A minibinder for bacterial ribose 5-phosphate isomerase B

The starting design was a 90-residue minibinder, modelled with its first strand paired against a strand of bacterial ribose 5-phosphate isomerase B and two helices lying over the neighboring helix and loop. All structures and binding outcomes here were computed, and none was measured.

Target sequence: MKIALGSDHRGDHAVTSLAKHLREQGHEVILVGPCDGQSRDYPDEAFLVAKSVTDGNADRGVLVCGSGNGICIAANKVAGARAAIGYSIEAAEMARRHNDANVICFSGDHSDINVIARSVDAFLRAEFEGGRHARRVKKIEAIERGEDPAKITATTRS

Starting design: MSVLYYVGNDKDFDKFIKAATLHHIHTFDEAIKNGASERIVRREYDYTWDYWNHTGELLADKKLREKLKKKLEEVAEKYKEYRKRVRRSR

Modelled complex:
């Protein structure tokens, strides 16, 4: 798969280690990082990772910052991105299975790098289950378009 | 400013490690310059060395590795000088 990775400086060790791990697994890796030691802000990293996924240049994105929350919020502002917090291996797996997440976010401050790697492996292996979960994802997409999700009904009538 | 690093080989990895290392050093320097708390300056120092200690060996370009190592040694000296100044101002 093609995997885009981004972080602030707190997550650089995690994404560097993860990039090596993913390449050893046979994945293609895109790292988002600073230009020649210049300043960066985590929303810029989130944007480039999420955009890479929604444009089809990457299949999945991984983001790491201090708590993980801000970078996840920022990624979710990109149309077509669905970012989740990987607070456990199971949470990362369920983000795929139930929520069709295409970006997974971690705390650089509070997460073990080996746990992050195992969580990403689970996230990449898991498949969206569809069914009733698909209706809920359609509701999320409606919110994204500025529409009332309560108006999304079963598609079986068409 | 952030950019994409397409990592197809070890030389591409060197570019990212260089950029990240220089960014850590810059962030540490700015913490001192802007008068950040001792805790924050120490935290940026630790992030800088933690990244180097885990990634410096991954650099394929030996000249680059030596150049960055010198910069990390300068960071250590700057931190020692910083700590002396802070103790005197108490």
């Amino acid at each position: 798969m093609k995997i885009a990775l981004g972080s602030d400086h707190r997550g650089d060790h995690a994404v560097t280690s993860l990039a090596k791990h993913l390449r050893e697994q046979g994945h293609e890796v895109i790292l988002v990082g600073p230009c020649d030691g210049q300043s960066r802000d985590y929303p810029d990293e989130a944007f480039l990772v999420a955009k890479s996924v929604t444009d089809g240049n990457a299949d999945r994105g991984v983001l790491v910052c201090g708590s993980g929350n801000g970078i996840c919020i920022a990624a979710n502002k990109v149309a077509g991105a669905r970012a989740a917090i990987g607070y456990s291996i199971e949470a990362a797996e369920m983000a795929r299975r139930h929520n069709d997440a295409n970006v997974i976010c971690f705390s650089g401050d509070h997460s073990d790098i080996n746990v992050i790697a195992r969580s990403v492996d689970a996230f990449l292996r898991a498949e969206f289950e569809g069914g009733r979960h698909a209706r809920r994802v359609k509701k999320i997409e409606a919110i994204e378009r500025g529409e009332d999700p309560a108006k999304i009904t079963a598609t079986t009538r068409s | 400013m952030s950019v994409l690093y397409y990592v197809g080989n070890d030389k591409d990895f060197d570019k990212f490690i260089k950029a990240a290392t220089l960014h850590h050093i810059h962030t540490f320097d700015e913490a001192i310059k802007n008068g950040a708390s001792e805790r924050i300056v120490r935290r940026e120092y630790d992030y800088t060395w933690d990244y180097w200690n885990h990634t410096g060996e991954l650099l394929a370009d030996k000249k680059l590795r030596e150049k960055l190592k010198k910069k990390l040694e300068e960071v250590a000296e700057k931190y020692k000088e910083y700590r002396k100044r802070v103790r005197r101002s108490r």

The binder's first seven residues ran along target Val29 to Cys35, held by backbone hydrogen bonds. Its first helix reached from target Arg23 to His9 and Arg40, and its second passed over target Arg10, His13 and Thr16. Every substitution below was made in the binder, and each variant was built on and compared with the best design so far.

With L22E present, the binder's predicted hold on the target tightened. Neither leucine nor glutamate at this first-helix position kept in contact with the target. Nearby, binder His24 came to rest on target Asp12, and binder His26 met target Gly37 and hydrogen-bonded to its backbone, while binder Leu4 left target Val32. The benefit was probably indirect, perhaps because a charged side chain suited a solvent-facing site. L22E was carried forward.

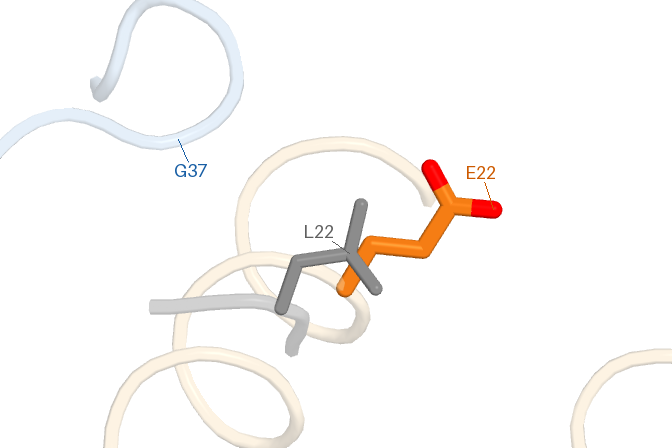
L22E is shown with target Gly37, with the old side chain in gray, the new one in orange and the target residue in blue. These views use one predicted model apiece and draw its polar contacts as dashes; the text counts only contacts that most of the models share.

The variant combining D10T, I17R and L58M seemed, in the prediction, to bind far less strongly. Binder Asp10 had formed a salt bridge with target Arg23, while binder Ile17 and Leu58 had rested on target Thr16 and Lys20, respectively. The variant could not be placed reliably, so its contacts were unknown. Losing the charge pair or crowding the target helix with arginine could have contributed, but the three helix substitutions were not separated. None was kept.

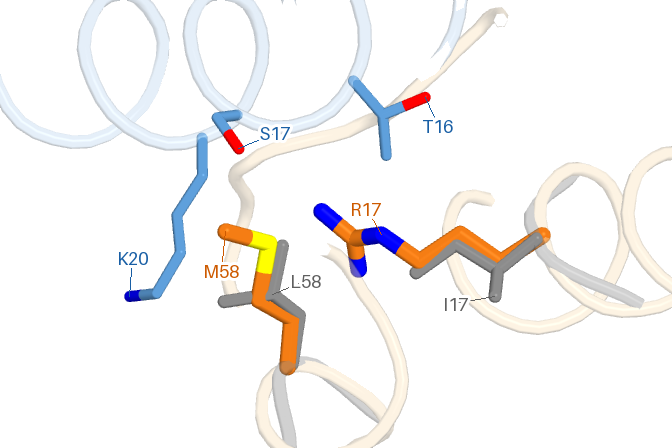
L58M and I17R are shown with target Thr16, Ser17 and Lys20, with the variant laid onto the earlier design's pose.

Once M1Q and Y6P were introduced, the modelled interaction weakened. At the binder's tip, Gln1 kept the backbone hydrogen bonds to target Cys35 and Ser39 but lost methionine's packing against Cys35. In the strand, binder Tyr6 had lain against target Ile30, which Pro6 only grazed. Proline lacks a backbone NH and generally fits strands poorly, although either substitution could have been responsible. Both were dropped.

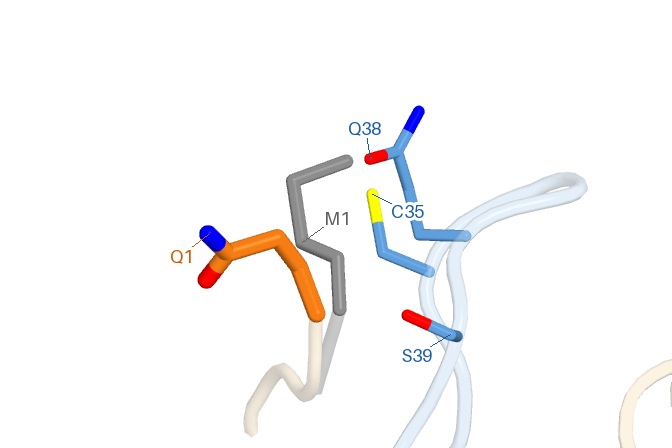
M1Q is shown with target Cys35, Gln38 and Ser39.

Y5R was predicted to be highly unfavorable for binding. In the binder's strand, Tyr5 had covered target Leu31 and Gly33 and hydrogen-bonded to the backbone of target Pro34. Arginine retained only the backbone pairing with Leu31, and binder Phe13 also lost touch with that leucine. Glycine leaves a flat opening on a strand, which a ring probably filled better than a flexible, charged chain. Tyrosine stayed.

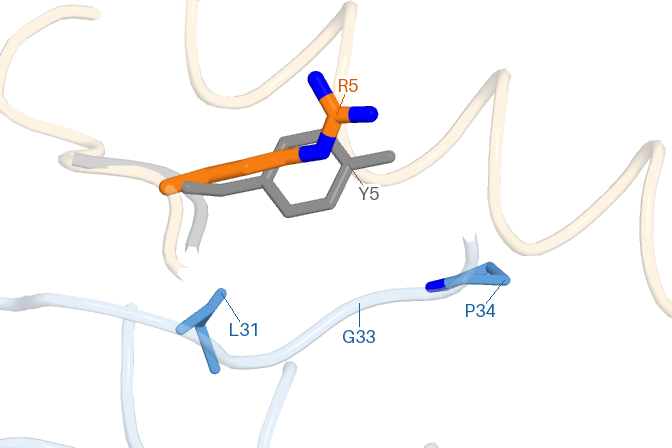
Y5R is shown with target Leu31, Gly33 and Pro34.

N9L came out a loser for predicted binding, by a wide margin. In the loop after the binder's strand, Asn9 had only brushed target Arg23, whereas leucine settled against it. At the strand's other end, binder Met1 gained target Leu48 but lost target Cys35 and Gln38, including the backbone bond to Cys35. That loss may have outweighed the local gain, though the contacts did not explain how it arose. The substitution was discarded.

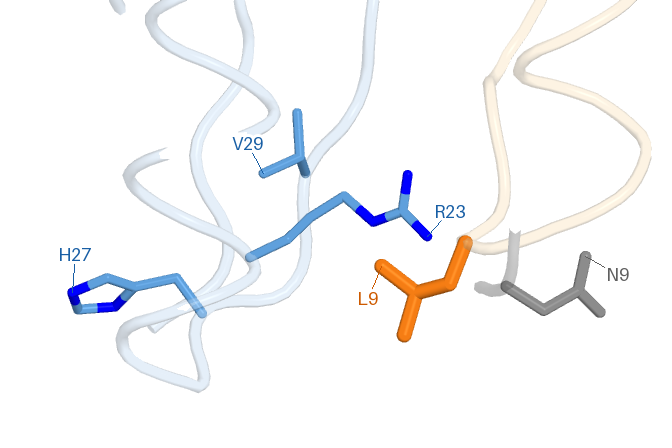
N9L is shown with target Arg23, His27 and Val29.

With F13D and E44Q present, the computed hold loosened greatly, and no dependable placement emerged. Binder Phe13, on the first helix, had nestled among target Thr16, Ala19, Lys20 and Leu31, while binder Glu44, on the second, had scarcely reached target His9. A short, charged aspartate in that largely nonpolar site was the likelier cause, though it was not tried alone. Neither substitution was retained.

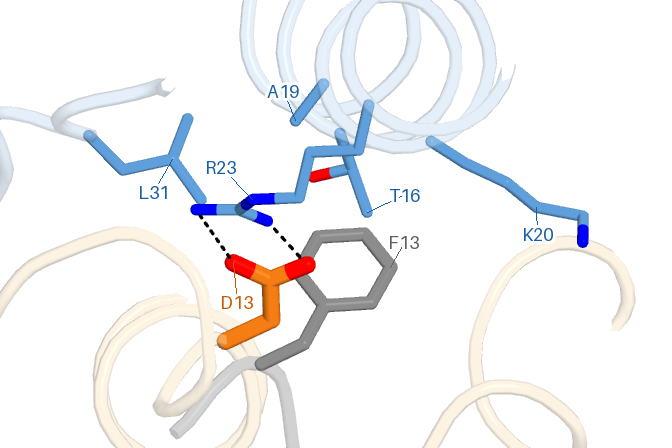
F13D is shown with target Thr16, Ala19, Lys20, Arg23 and Leu31.

The D10N variant appeared in the model to bind less strongly. Asparagine is about the size of aspartate but uncharged, and the salt bridge to target Arg23 dwindled to a glancing contact. The contacts that binder His24 and His26 had gained with L22E also disappeared. The result suggested that the negative charge mattered, and binder Asp10 was retained.

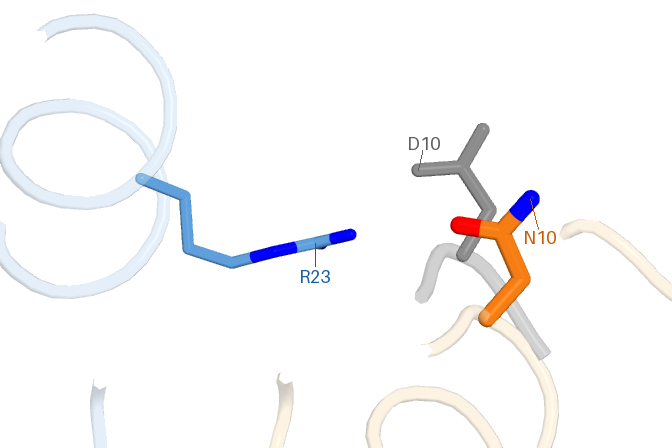
D10N is shown with target Arg23.

Once V7I and L58F were introduced, the predicted interaction strengthened. Just past the strand, binder Ile7 kept valine's contact with target Arg23 and its backbone bond to target Val29, and added packing against target Val29 and Leu31. On the second helix, binder Phe58 spread across target Thr16, Ser17 and Lys20, where leucine had reached only Lys20. Both larger side chains plausibly buried more surface, but their shares could not be separated. Both were carried forward.

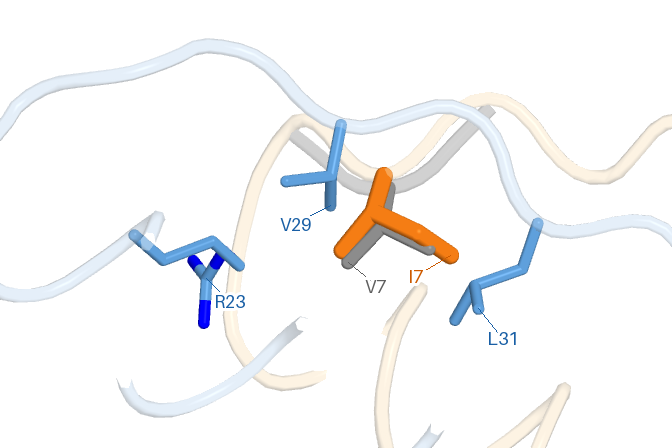
V7I is shown with target Arg23, Val29 and Leu31.

F13L was unfavorable for computed binding. Where the ring had filled the space between the target's helix and strand, leucine merely skimmed target Thr16 and Leu31, and binder Phe58 also slipped off Thr16. New hydrogen bonds from the backbone of binder Ile7 and Gly8 to target Arg23 evidently did not compensate. The site seemed to need bulk as well as nonpolar character, and phenylalanine stayed.

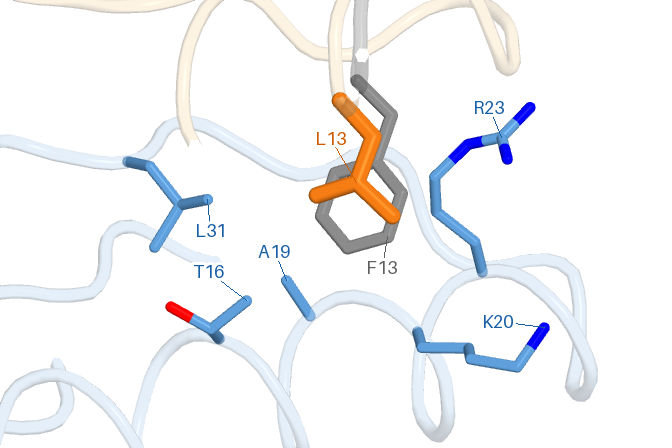
F13L is shown with target Thr16, Ala19, Lys20, Arg23 and Leu31.

M1W was a heavy loser in predicted binding. Tryptophan preserved the backbone bonds to target Cys35 and Ser39 but leaned on Cys35 instead of target Gln38, and binder His26 lost its hydrogen bond to target Gly37. The rigid ring may have fitted this target loop less well than flexible methionine, but such modest changes did not explain the size of the drop. Methionine was kept.

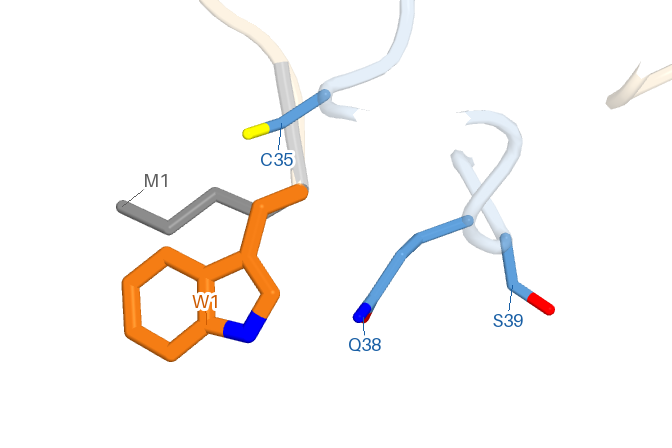
M1W is shown with target Cys35, Gln38 and Ser39.

With N9S, A20M and W49M present, the modelled hold tightened. On the first helix, binder Ala20 had hardly reached target Pro34, whereas methionine lay against target Asp12, Pro34 and Arg40. Binder Ser9 only brushed target Arg23, as asparagine had, and position 49 on the second helix made no lasting contact in either form. Binder His23 and Asp50 gained hydrogen bonds to target His9 and His13, respectively, while binder His26 left target Gly37. Filling the gap at position 20 was a plausible explanation, though no variant isolated it. All three were carried forward.

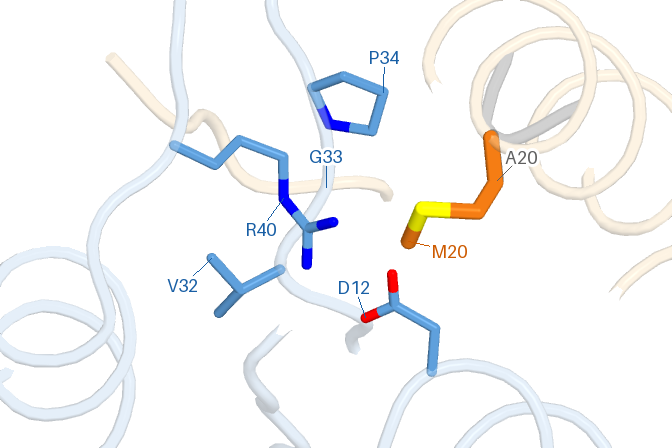
A20M is shown with target Asp12, Val32, Gly33, Pro34 and Arg40.

The Y5W variant was predicted to bind about as strongly as the best design so far. Tryptophan reproduced tyrosine's contacts with target Leu31, Gly33 and Pro34, although binder Met1 lost its backbone bond to target Cys35. Together with Y5R, this suggested a preference for a flat aromatic side chain able to donate a hydrogen bond. The substitution was not adopted.

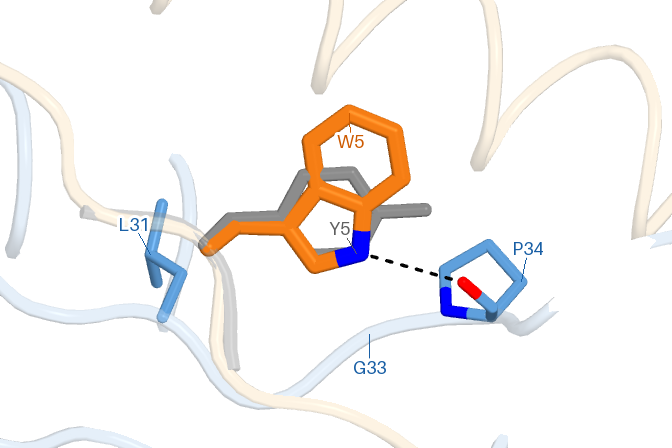
Y5W is shown with target Leu31, Gly33 and Pro34.

Once Y5S, F16I and F58E were introduced, the computed interaction weakened sharply. Binder Ser5 kept only the backbone pairing with target Leu31, while Ile16, on the binder's first helix, touched Leu31 as phenylalanine had. Binder Glu58 traded broad packing on the target helix for a salt bridge with target Lys20, and binder Phe13, Ile17 and Met20 each lost some packing. The new charge pair probably could not replace the missing aromatic surface, though no single substitution could be blamed. All were dropped.

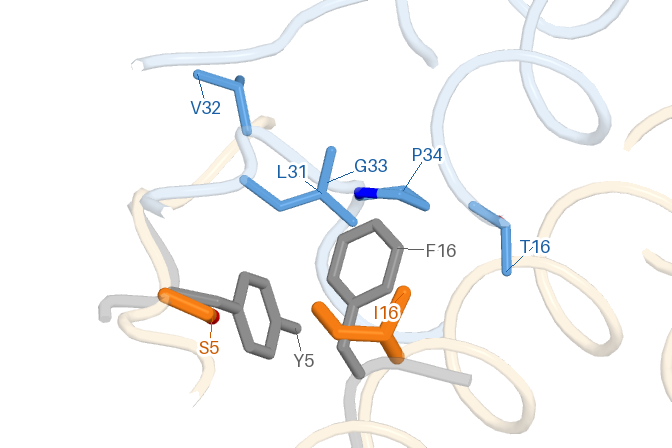
Y5S and F16I are shown with target Thr16, Leu31, Val32, Gly33 and Pro34.

Y6E with Y51R was strongly unfavorable for predicted binding. Binder Glu6 still lay against target Ile30. On the second helix, binder Tyr51 had covered target Asp12, His13 and Thr16 and hydrogen-bonded to Thr16. Of these, arginine kept only His13, while adding a bond to the backbone of target His9. The hydrogen bonds from binder His23 and Asp50 also vanished. The contacts pointed toward position 51 without clearing position 6, and both tyrosines stayed.

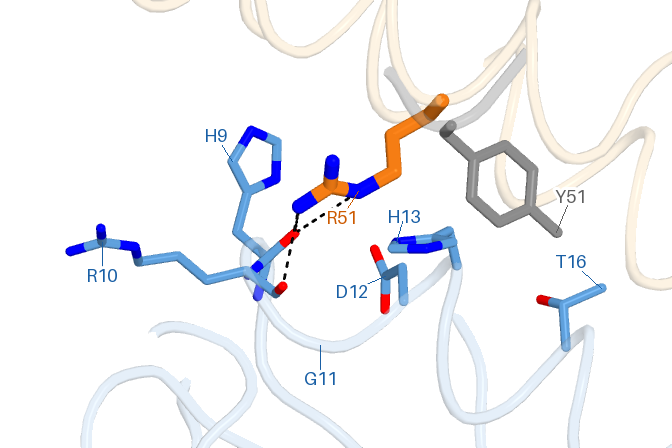
Y51R is shown with target His9, Arg10, Gly11, Asp12, His13 and Thr16.

G8R with I17M came out roughly neutral for modelled binding. Binder loop position 8 only grazed target Arg23 as either residue, and methionine rested on target Thr16 as isoleucine had. Position 17 therefore appeared to tolerate another nonpolar chain of similar size. Neither substitution was taken up.

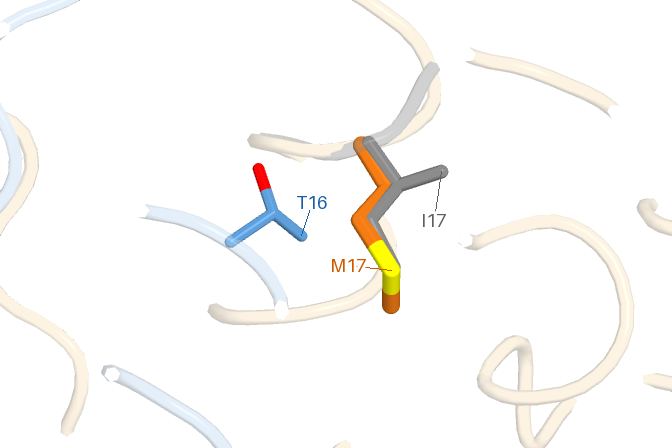
I17M is shown with target Thr16.

The best design overall carried V7I, N9S, A20M, L22E, W49M and L58F. It was predicted to bind far better than the starting design, with a confidently modelled interface.

Final design: MSVLYYIGSDKDFDKFIKAMTEHHIHTFDEAIKNGASERIVRREYDYTMDYWNHTGEFLADKKLREKLKKKLEEVAEKYKEYRKRVRRSR

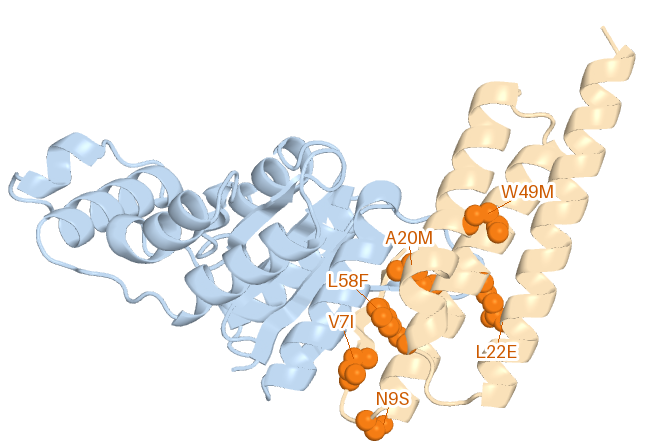
The final complex is shown with the target in pale blue, the binder in pale orange and the side chains that differ from the start as orange spheres.

The predictions favored a binder strand paired along target Val29 to Cys35, with methionine at binder position 1 and tyrosine or tryptophan at position 5, over target Gly33. They also favored a negative charge at binder position 10, facing target Arg23, and phenylalanine at position 13, between the target's helix and strand. With support only from combined substitutions, they favored fuller nonpolar side chains at binder Ile7, Met20 and Phe58, and keeping binder Tyr51 against target His13 and Thr16. Binder Glu22 helped without a steady contact of its own. The changes they disfavored included replacing interface rings with small or charged side chains, neutralizing Asp10, placing tryptophan at position 1 or leucine at position 9, and possibly putting proline in the binder's strand.